The target is an IrrE N-terminal-like domain-containing protein from Leucobacter.

Target sequence: MQPLTYDPAYDPVEHLDRMKTRLVVHSIDLPAIWVPERNMVIRDRGLRSDLIRPVLGHECVHVENSDPGGHHPRHEARANLHSAFRMADPGEWAKLTAIYCDYDRICLELGITRAQFLALHEHQRRSAASRRRLERYGDTIYLEPRMGAGQWAARMSA

Starting binder sequence: DSKIAAQIEKGKAMFDKAYELFKKGESTKELFIQLFEYFQPVLAKAEGEDKKKAQKMIADTVKVLKNIRSPADDAARN

Predicted complex (target, then binder):
Amino acid sequence: MQPLTYDPAYDPVEHLDRMKTRLVVHSIDLPAIWVPERNMVIRDRGLRSDLIRPVLGHECVHVENSDPGGHHPRHEARANLHSAFRMADPGEWAKLTAIYCDYDRICLELGITRAQFLALHEHQRRSAASRRRLERYGDTIYLEPRMGAGQWAARMSA
Amino acid sequence: DSKIAAQIEKGKAMFDKAYELFKKGESTKELFIQLFEYFQPVLAKAEGEDKKKAQKMIADTVKVLKNIRSPADDAARN
Repeated sequence: MQPLTYDPAYDPVEHLDRMKTRLVVHSIDLPAIWVPERNMVIRDRGLRSDLIRPVLGHECVHVENSDPGGHHPRHEARANLHSAFRMADPGEWAKLTAIYCDYDRICLELGITRAQFLALHEHQRRSAASRRRLERYGDTIYLEPRMGAGQWAARMSA
Repeated sequence: DSKIAAQIEKGKAMFDKAYELFKKGESTKELFIQLFEYFQPVLAKAEGEDKKKAQKMIADTVKVLKNIRSPADDAARN
């Protein structure tokens, strides 16, 4: 069981080295891919510099869990969530989500992908909702109304 | 050398055959991994337009690999 803890010094390239996994760089049409049959991660040469760390951190979760290749929704969800916990500073998360409604700005400041942000946000929302289950307000479940002056309520309307 | 261009054309033919099998739903993951590996020494020696062609073949191969379900995926579902 790997704990969901923040590591301010986390380096996914070093992590791949520790796992004896090859990192190969090519010009490809996706950010990265895990190829378990060859113990290899392929990264796009053209990937934006601010995305290299979070994209590789996502792949490291696949590697450390020996995930099969291909698209697997539960494994993708775990990769996004675990890498987000590892890389997103919880103090900065609390501060930035209280101030900004622009997800791209928050992701840039935290050094994570939008998918990692959404995984962490949904995780936090579910944890808070679980704690408040006995305090439901009638039959309606309200979204967190007090997340940093209510900035997120407008973004959660569907 | 002139052999690089021939190697690229051979690899493209192998890709086209594997892609037809992939479209039919055949098990092709190992074929595309082998194609990725086939193009590595070709790319290393390629120059100019041949380098662009080899890189394109690698990108296309990786794109197909992303979309292939593994036997482990099928077993995990059962």

None of these binders has been made or tested; all structures and binding effects are predictions.

## Candidate 1: S27Q

What does the substitution S27Q do to binding, with the starting binder as the reference? It brings a predicted improvement. Binder position 27 lies in a loop, where neither serine nor glutamine keeps a steady hold on the target, so the contacts do not explain the gain. S27Q is carried forward, and this candidate becomes the reference.

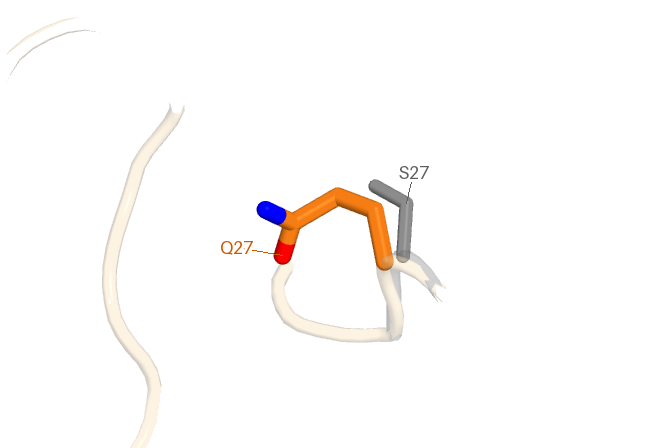
S27Q, with the old side chain gray and the new one orange; target residues, blue in these close-ups, are too distant to appear here. Only one of the repeated predictions is pictured each time, with dashes for its possible hydrogen bonds; the text counts only contacts that most of the models share.

## Candidate 2: K63R

How does K63R stack up against the reference? It is roughly level in predicted binding. Lys63, on binder helix 3, rests against the target's Asp29 and forms a salt bridge with it. Arginine does the same, which suggests that either positive side chain serves. The reference keeps Lys63.

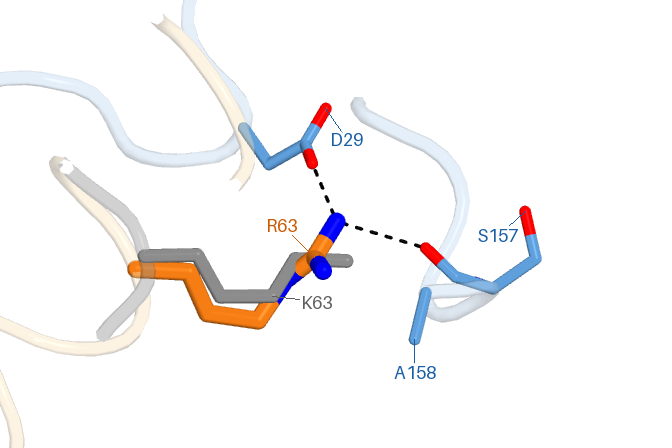
K63R with target residues Asp29, Ser157 and Ala158.

## Candidate 3: Q40E

In short, what is the expected effect of Q40E? It is expected to enhance binding greatly. Gln40, on binder helix 2, hydrogen-bonds to the target's His26. Glutamate keeps that bond and, in this model, also packs against the histidine. The two side chains are nearly the same size, so a plausible reason for the gain is that a charged carboxylate accepts a hydrogen bond from the ring more strongly than a neutral amide does. Q40E joins S27Q in the reference.

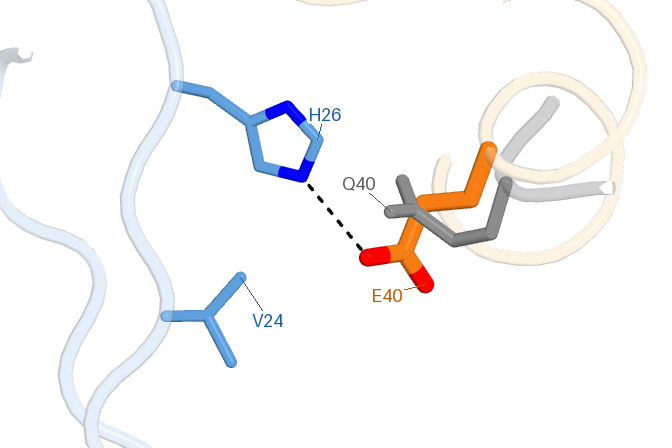
Q40E with the target's Val24 and His26.

## Candidate 4: A59E

How does A59E affect the bound state? The modelled complex is strongly destabilised. Ala59, on binder helix 3, just grazes the target loop of Ser27, Ile28 and Asp29. Glutamate presses against Ile28, and the binder's Asp60 no longer sits near the like charge of target Asp29. Any relief from that separation seems outweighed by placing a longer, acidic side chain in a tight spot beside a hydrophobic residue and another acid. Ala59 stays.

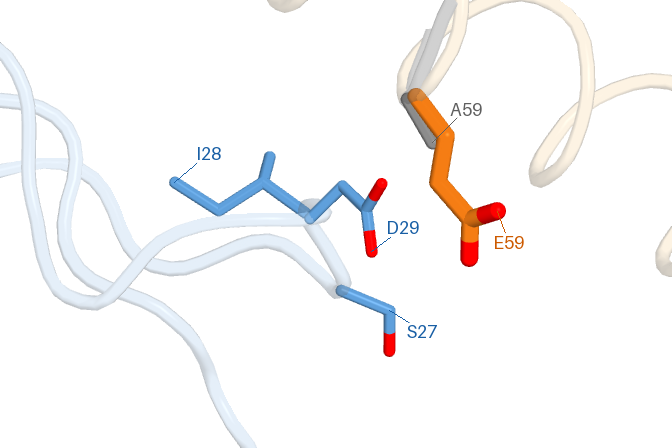
A59E with the target's Ser27, Ile28 and Asp29.

## Candidate 5: L43V

If L43V is the only difference from the reference, does binding remain the same? Yes, it is predicted to stay about the same. Leu43, on binder helix 2, only brushes the target's His26, and the shorter valine makes no lasting contact. Elsewhere, binder Val62 picks up packing against target Leu30. The leucine's light touch appears to matter little, and the reference is unchanged.

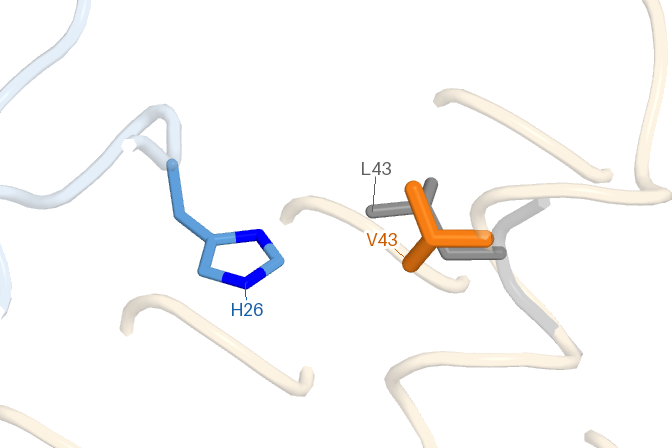
L43V with the target's His26.

## Candidate 6: E37W

What is the binding outcome of E37W? A large reduction is predicted. The binder's Glu37, on helix 2, lies against the target's Arg38 and forms a salt bridge with it. With tryptophan there, the binder cannot be placed reliably on the target, so its new contacts are unknown. Losing the charge pair and adding a bulky ring are both possible causes. The substitution is dropped.

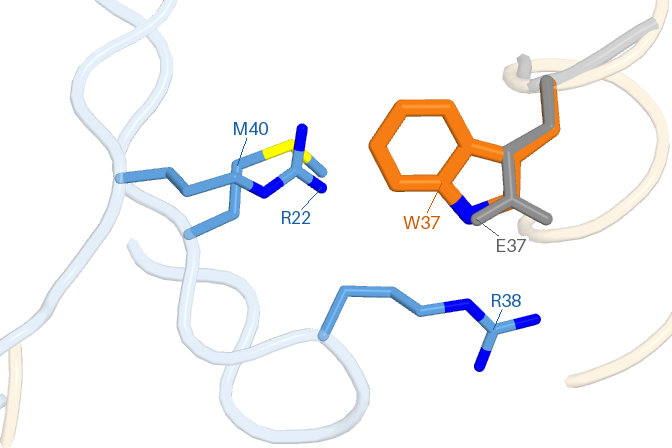
E37W laid onto the reference's pose, with target residues Arg22, Arg38 and Met40.

## Candidate 7: I68A

Where does I68A stand relative to the reference? It comes out ahead in predicted binding. Ile68, in a binder loop, skims the target's Gly69 and Gly70, whereas alanine has no consistent contact. The binder's Asp73 now packs against target Gly69 and hydrogen-bonds to its backbone, though it also approaches the negative charge of target Glu37. Binder Val62 loses its contact with target Ile33.

The smaller side chain may let helix 4, which carries Asp73, settle more favorably against the glycine loop. I68A is carried forward with S27Q and Q40E.

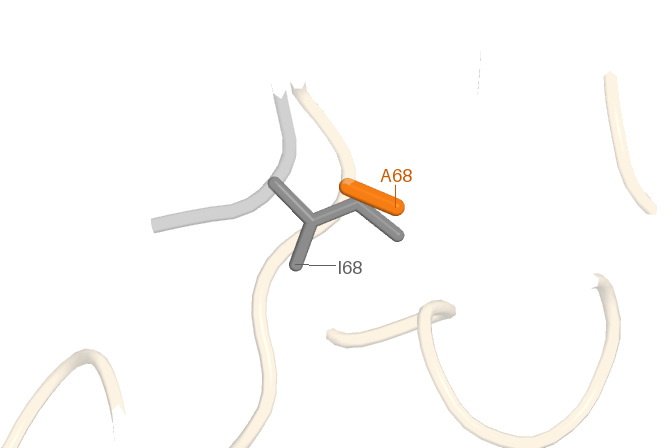
I68A, with no target residue near enough to be drawn.

## Candidate 8: E40N

What effect should we expect from E40N? It is expected to diminish binding. Asparagine at binder position 40 still hydrogen-bonds to the target's His26, but it is neutral and shorter than glutamate. Both amides, asparagine and glutamine, make this bond yet trail glutamate, which points to a contribution from the negative charge. Glu40 stays.

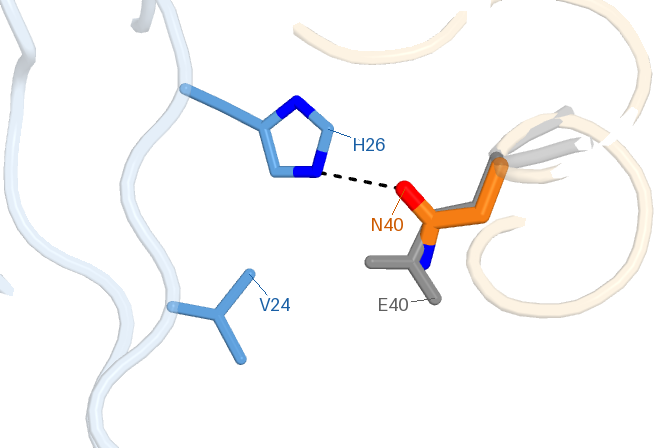
E40N with the target's Val24 and His26.

## Candidate 9: V62L

What is the impact of V62L on the bound state? It is predicted to be destabilising. Val62, on binder helix 3, sits against the target's Ile28, and leucine reaches target His26 and Ile42 as well. Binder Glu40 trades its hydrogen bond to His26 for a salt bridge with target Arg22, and binder Phe36 loses contact with Ile42. Target Asp29 gains packing and a salt bridge with binder Lys66 and is no longer close to binder Asp60.

The larger side chain seems to displace interactions worth more than those it adds. The reference keeps Val62.

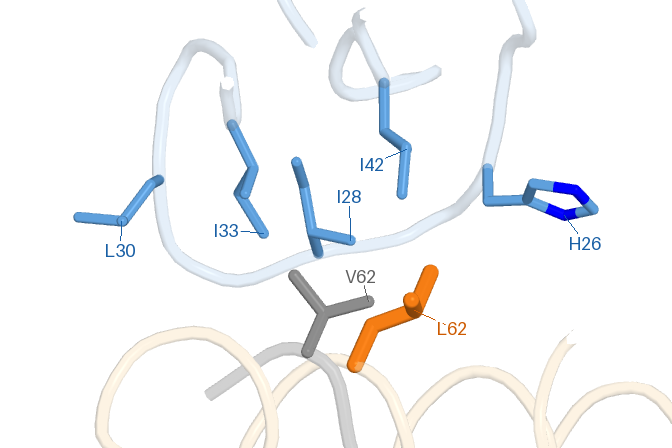
V62L with target residues His26, Ile28, Leu30, Ile33 and Ile42.

## Candidate 10: Q55I

With Q55I as the only change, does binding hold steady? No, computed binding falls sharply. In the reference, Gln55 on binder helix 3 makes only glancing contact with the target's Ser27. Isoleucine does likewise, but the binder shifts its position on the target. A branched, nonpolar side chain may suit this polar spot poorly, though the local contacts do not explain so large a loss. Gln55 is retained.

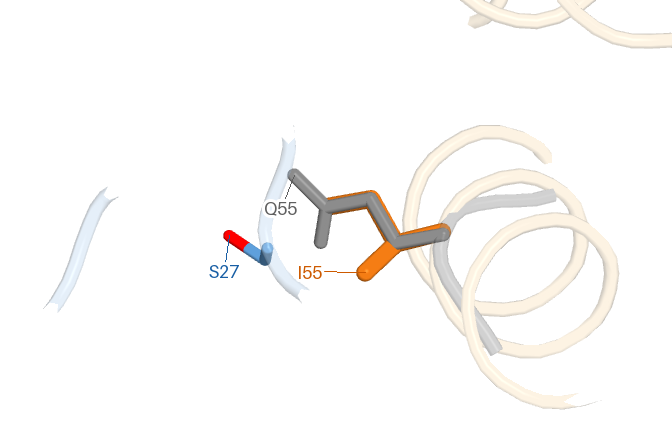
Q55I with the target's Ser27.

## Candidate 11: K29R

What happens to binding with K29R? No meaningful shift is predicted. Lys29, on binder helix 2, packs against the target's Glu37 in a salt bridge. Arginine preserves this and also reaches target Gly69, while binder Asp73 loses its hold on Gly69 and its proximity to that glutamate. Binder Val62, Leu65 and Ala72 gain packing against target Ile33, Val35 and Pro68, respectively. The changes appear to cancel, and Lys29 stays.

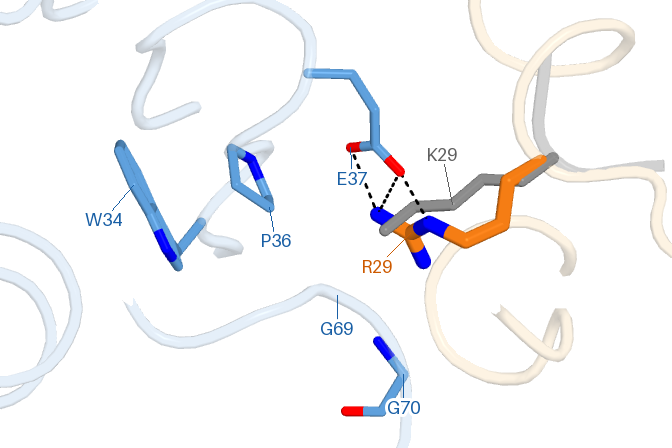
K29R with target residues Trp34, Pro36, Glu37, Gly69 and Gly70.

## Candidate 12: E30S

How does E30S compare with the reference? It falls behind in predicted binding. Glu30, on binder helix 2, forms a salt bridge with the target's Arg38, while the short, neutral serine finds no steady partner. Binder Val62 regains contact with target Ile33, apparently too little to offset the lost charge pair. Glu30 is kept.

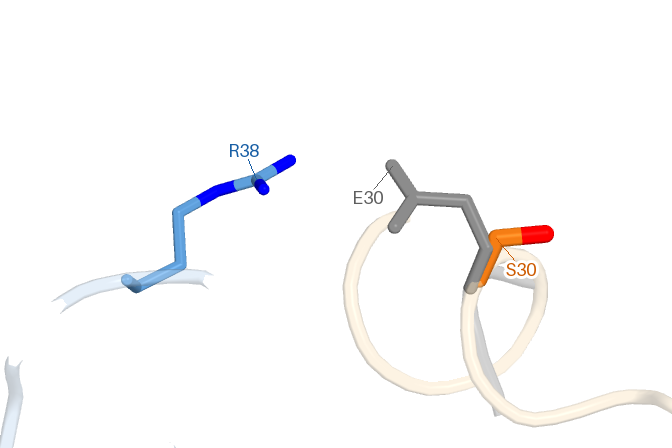
E30S with the target's Arg38.

## Candidate 13: I58H

Briefly, what is I58H expected to do? It is expected to weaken binding greatly. Ile58, on binder helix 3, lies against the target's His26. Histidine does too, and binder Lys66 gains contact with target Ile33, so the contacts alone do not account for the drop. Possibly a flat, polar ring fits against His26 less well than an aliphatic side chain and costs more to bury. Ile58 stays.

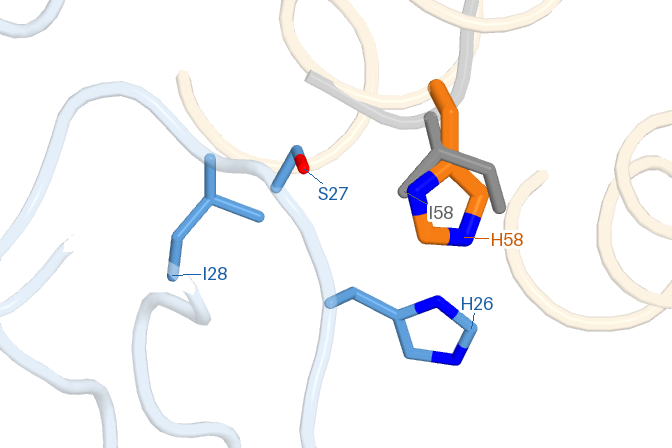
I58H with the target's His26, Ser27 and Ile28.

## Candidate 14: I33V

How does the bound state respond to I33V? It is destabilised in the prediction. The binder's Ile33, on helix 2, spans the target's Val35, Glu37 and Arg38. Valine, a carbon smaller, touches only Arg38, which suggests that isoleucine's extra reach is needed to cover this patch. The reference keeps isoleucine.

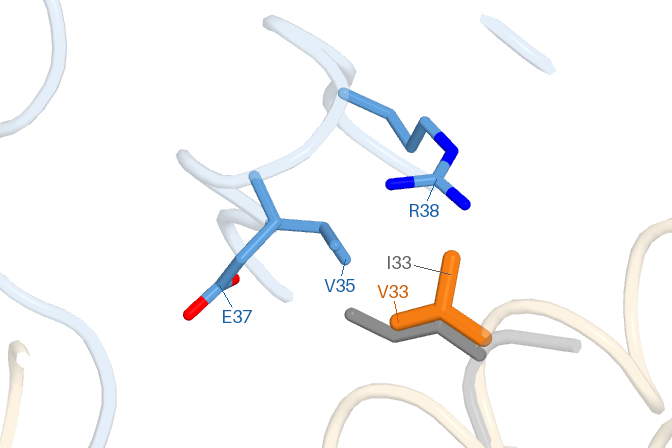
I33V with the target's Val35, Glu37 and Arg38.

## Candidate 15: F22Y

Does binding stay the same if F22Y is the sole difference? Yes, predicted binding is essentially unchanged. Neither phenylalanine nor tyrosine at this position on binder helix 1 engages the target consistently, so the added hydroxyl probably has no partner there. The substitution is not carried forward.

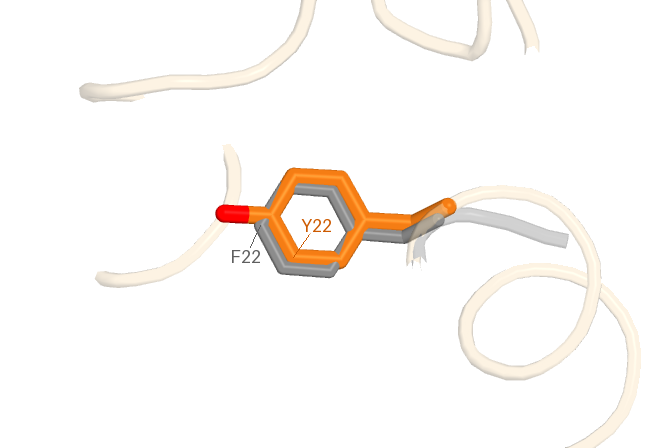
F22Y, with no target residue close enough to show.

## Candidate 16: R77Y

What outcome does R77Y have for binding? The prediction shows no meaningful change. Arg77, on binder helix 4, rests against the target's His72, and tyrosine gives up that contact. This interaction near the binder's end therefore seems dispensable. The reference stays as it is.

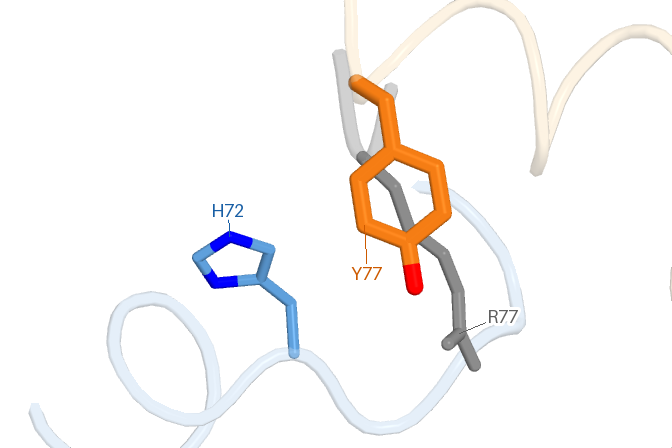
R77Y with the target's His72.

## Candidate 17: E40L

How does E40L measure up to the reference? It lands far behind in predicted binding. Leucine at binder position 40 packs against the target's His26 but cannot form glutamate's hydrogen bond. Taken with glutamine and asparagine, this suggests that the site favors a charged hydrogen-bond acceptor, for which packing is a poor replacement. Glu40 is retained.

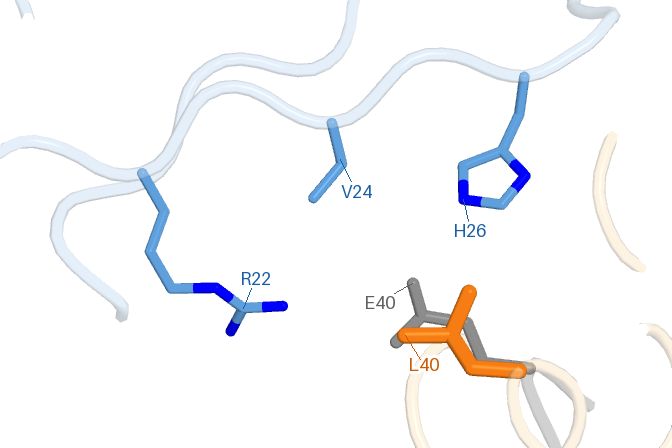
E40L with the target's Arg22, Val24 and His26.

## What this target wants

The best design overall is candidate 7, which carries S27Q, Q40E and I68A. Its predicted binding is far better than the starting binder's, and its interface is modelled with confidence.

Final sequence: DSKIAAQIEKGKAMFDKAYELFKKGEQTKELFIQLFEYFEPVLAKAEGEDKKKAQKMIADTVKVLKNARSPADDAARN

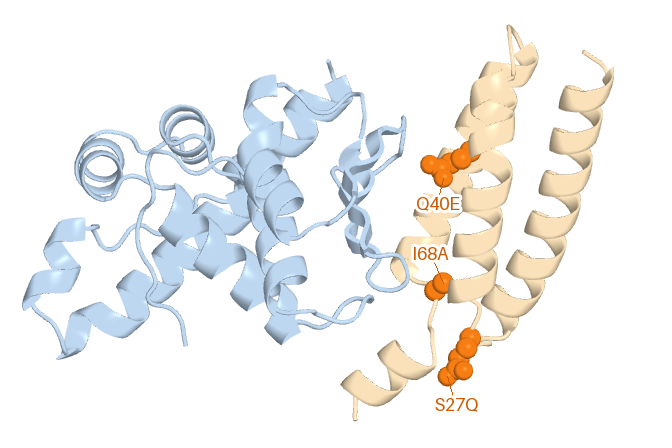
The whole final complex, with the target pale blue, the binder pale orange and the side chains that differ from the start as orange spheres.

Around the target's His26, the predictions favor a binder with a hydrogen-bonding glutamate at position 40 and an aliphatic isoleucine at 58. Binder Phe36 also packs there, though it is never varied. At the target's Glu37 and Arg38, they favor complementary binder charges, with lysine or arginine at 29 and glutamates at 30 and 37, plus isoleucine at 33 to reach target Val35.

Along the target loop from Ser27 to Asp29, the preferred binder residues are polar Gln55, small Ala59 and compact Val62, with either lysine or arginine at 63. Gln27 and Ala68 in the binder's loops appear to help indirectly, while positions 22, 43 and 77 tolerate the substitutions tried.

The predictions argue against removing the acids that face target Arg38, neutralising binder position 40, shortening 33, or placing isoleucine at 55 or a polar ring at 58. They also caution against larger side chains at 59 and 62, even when these add contacts.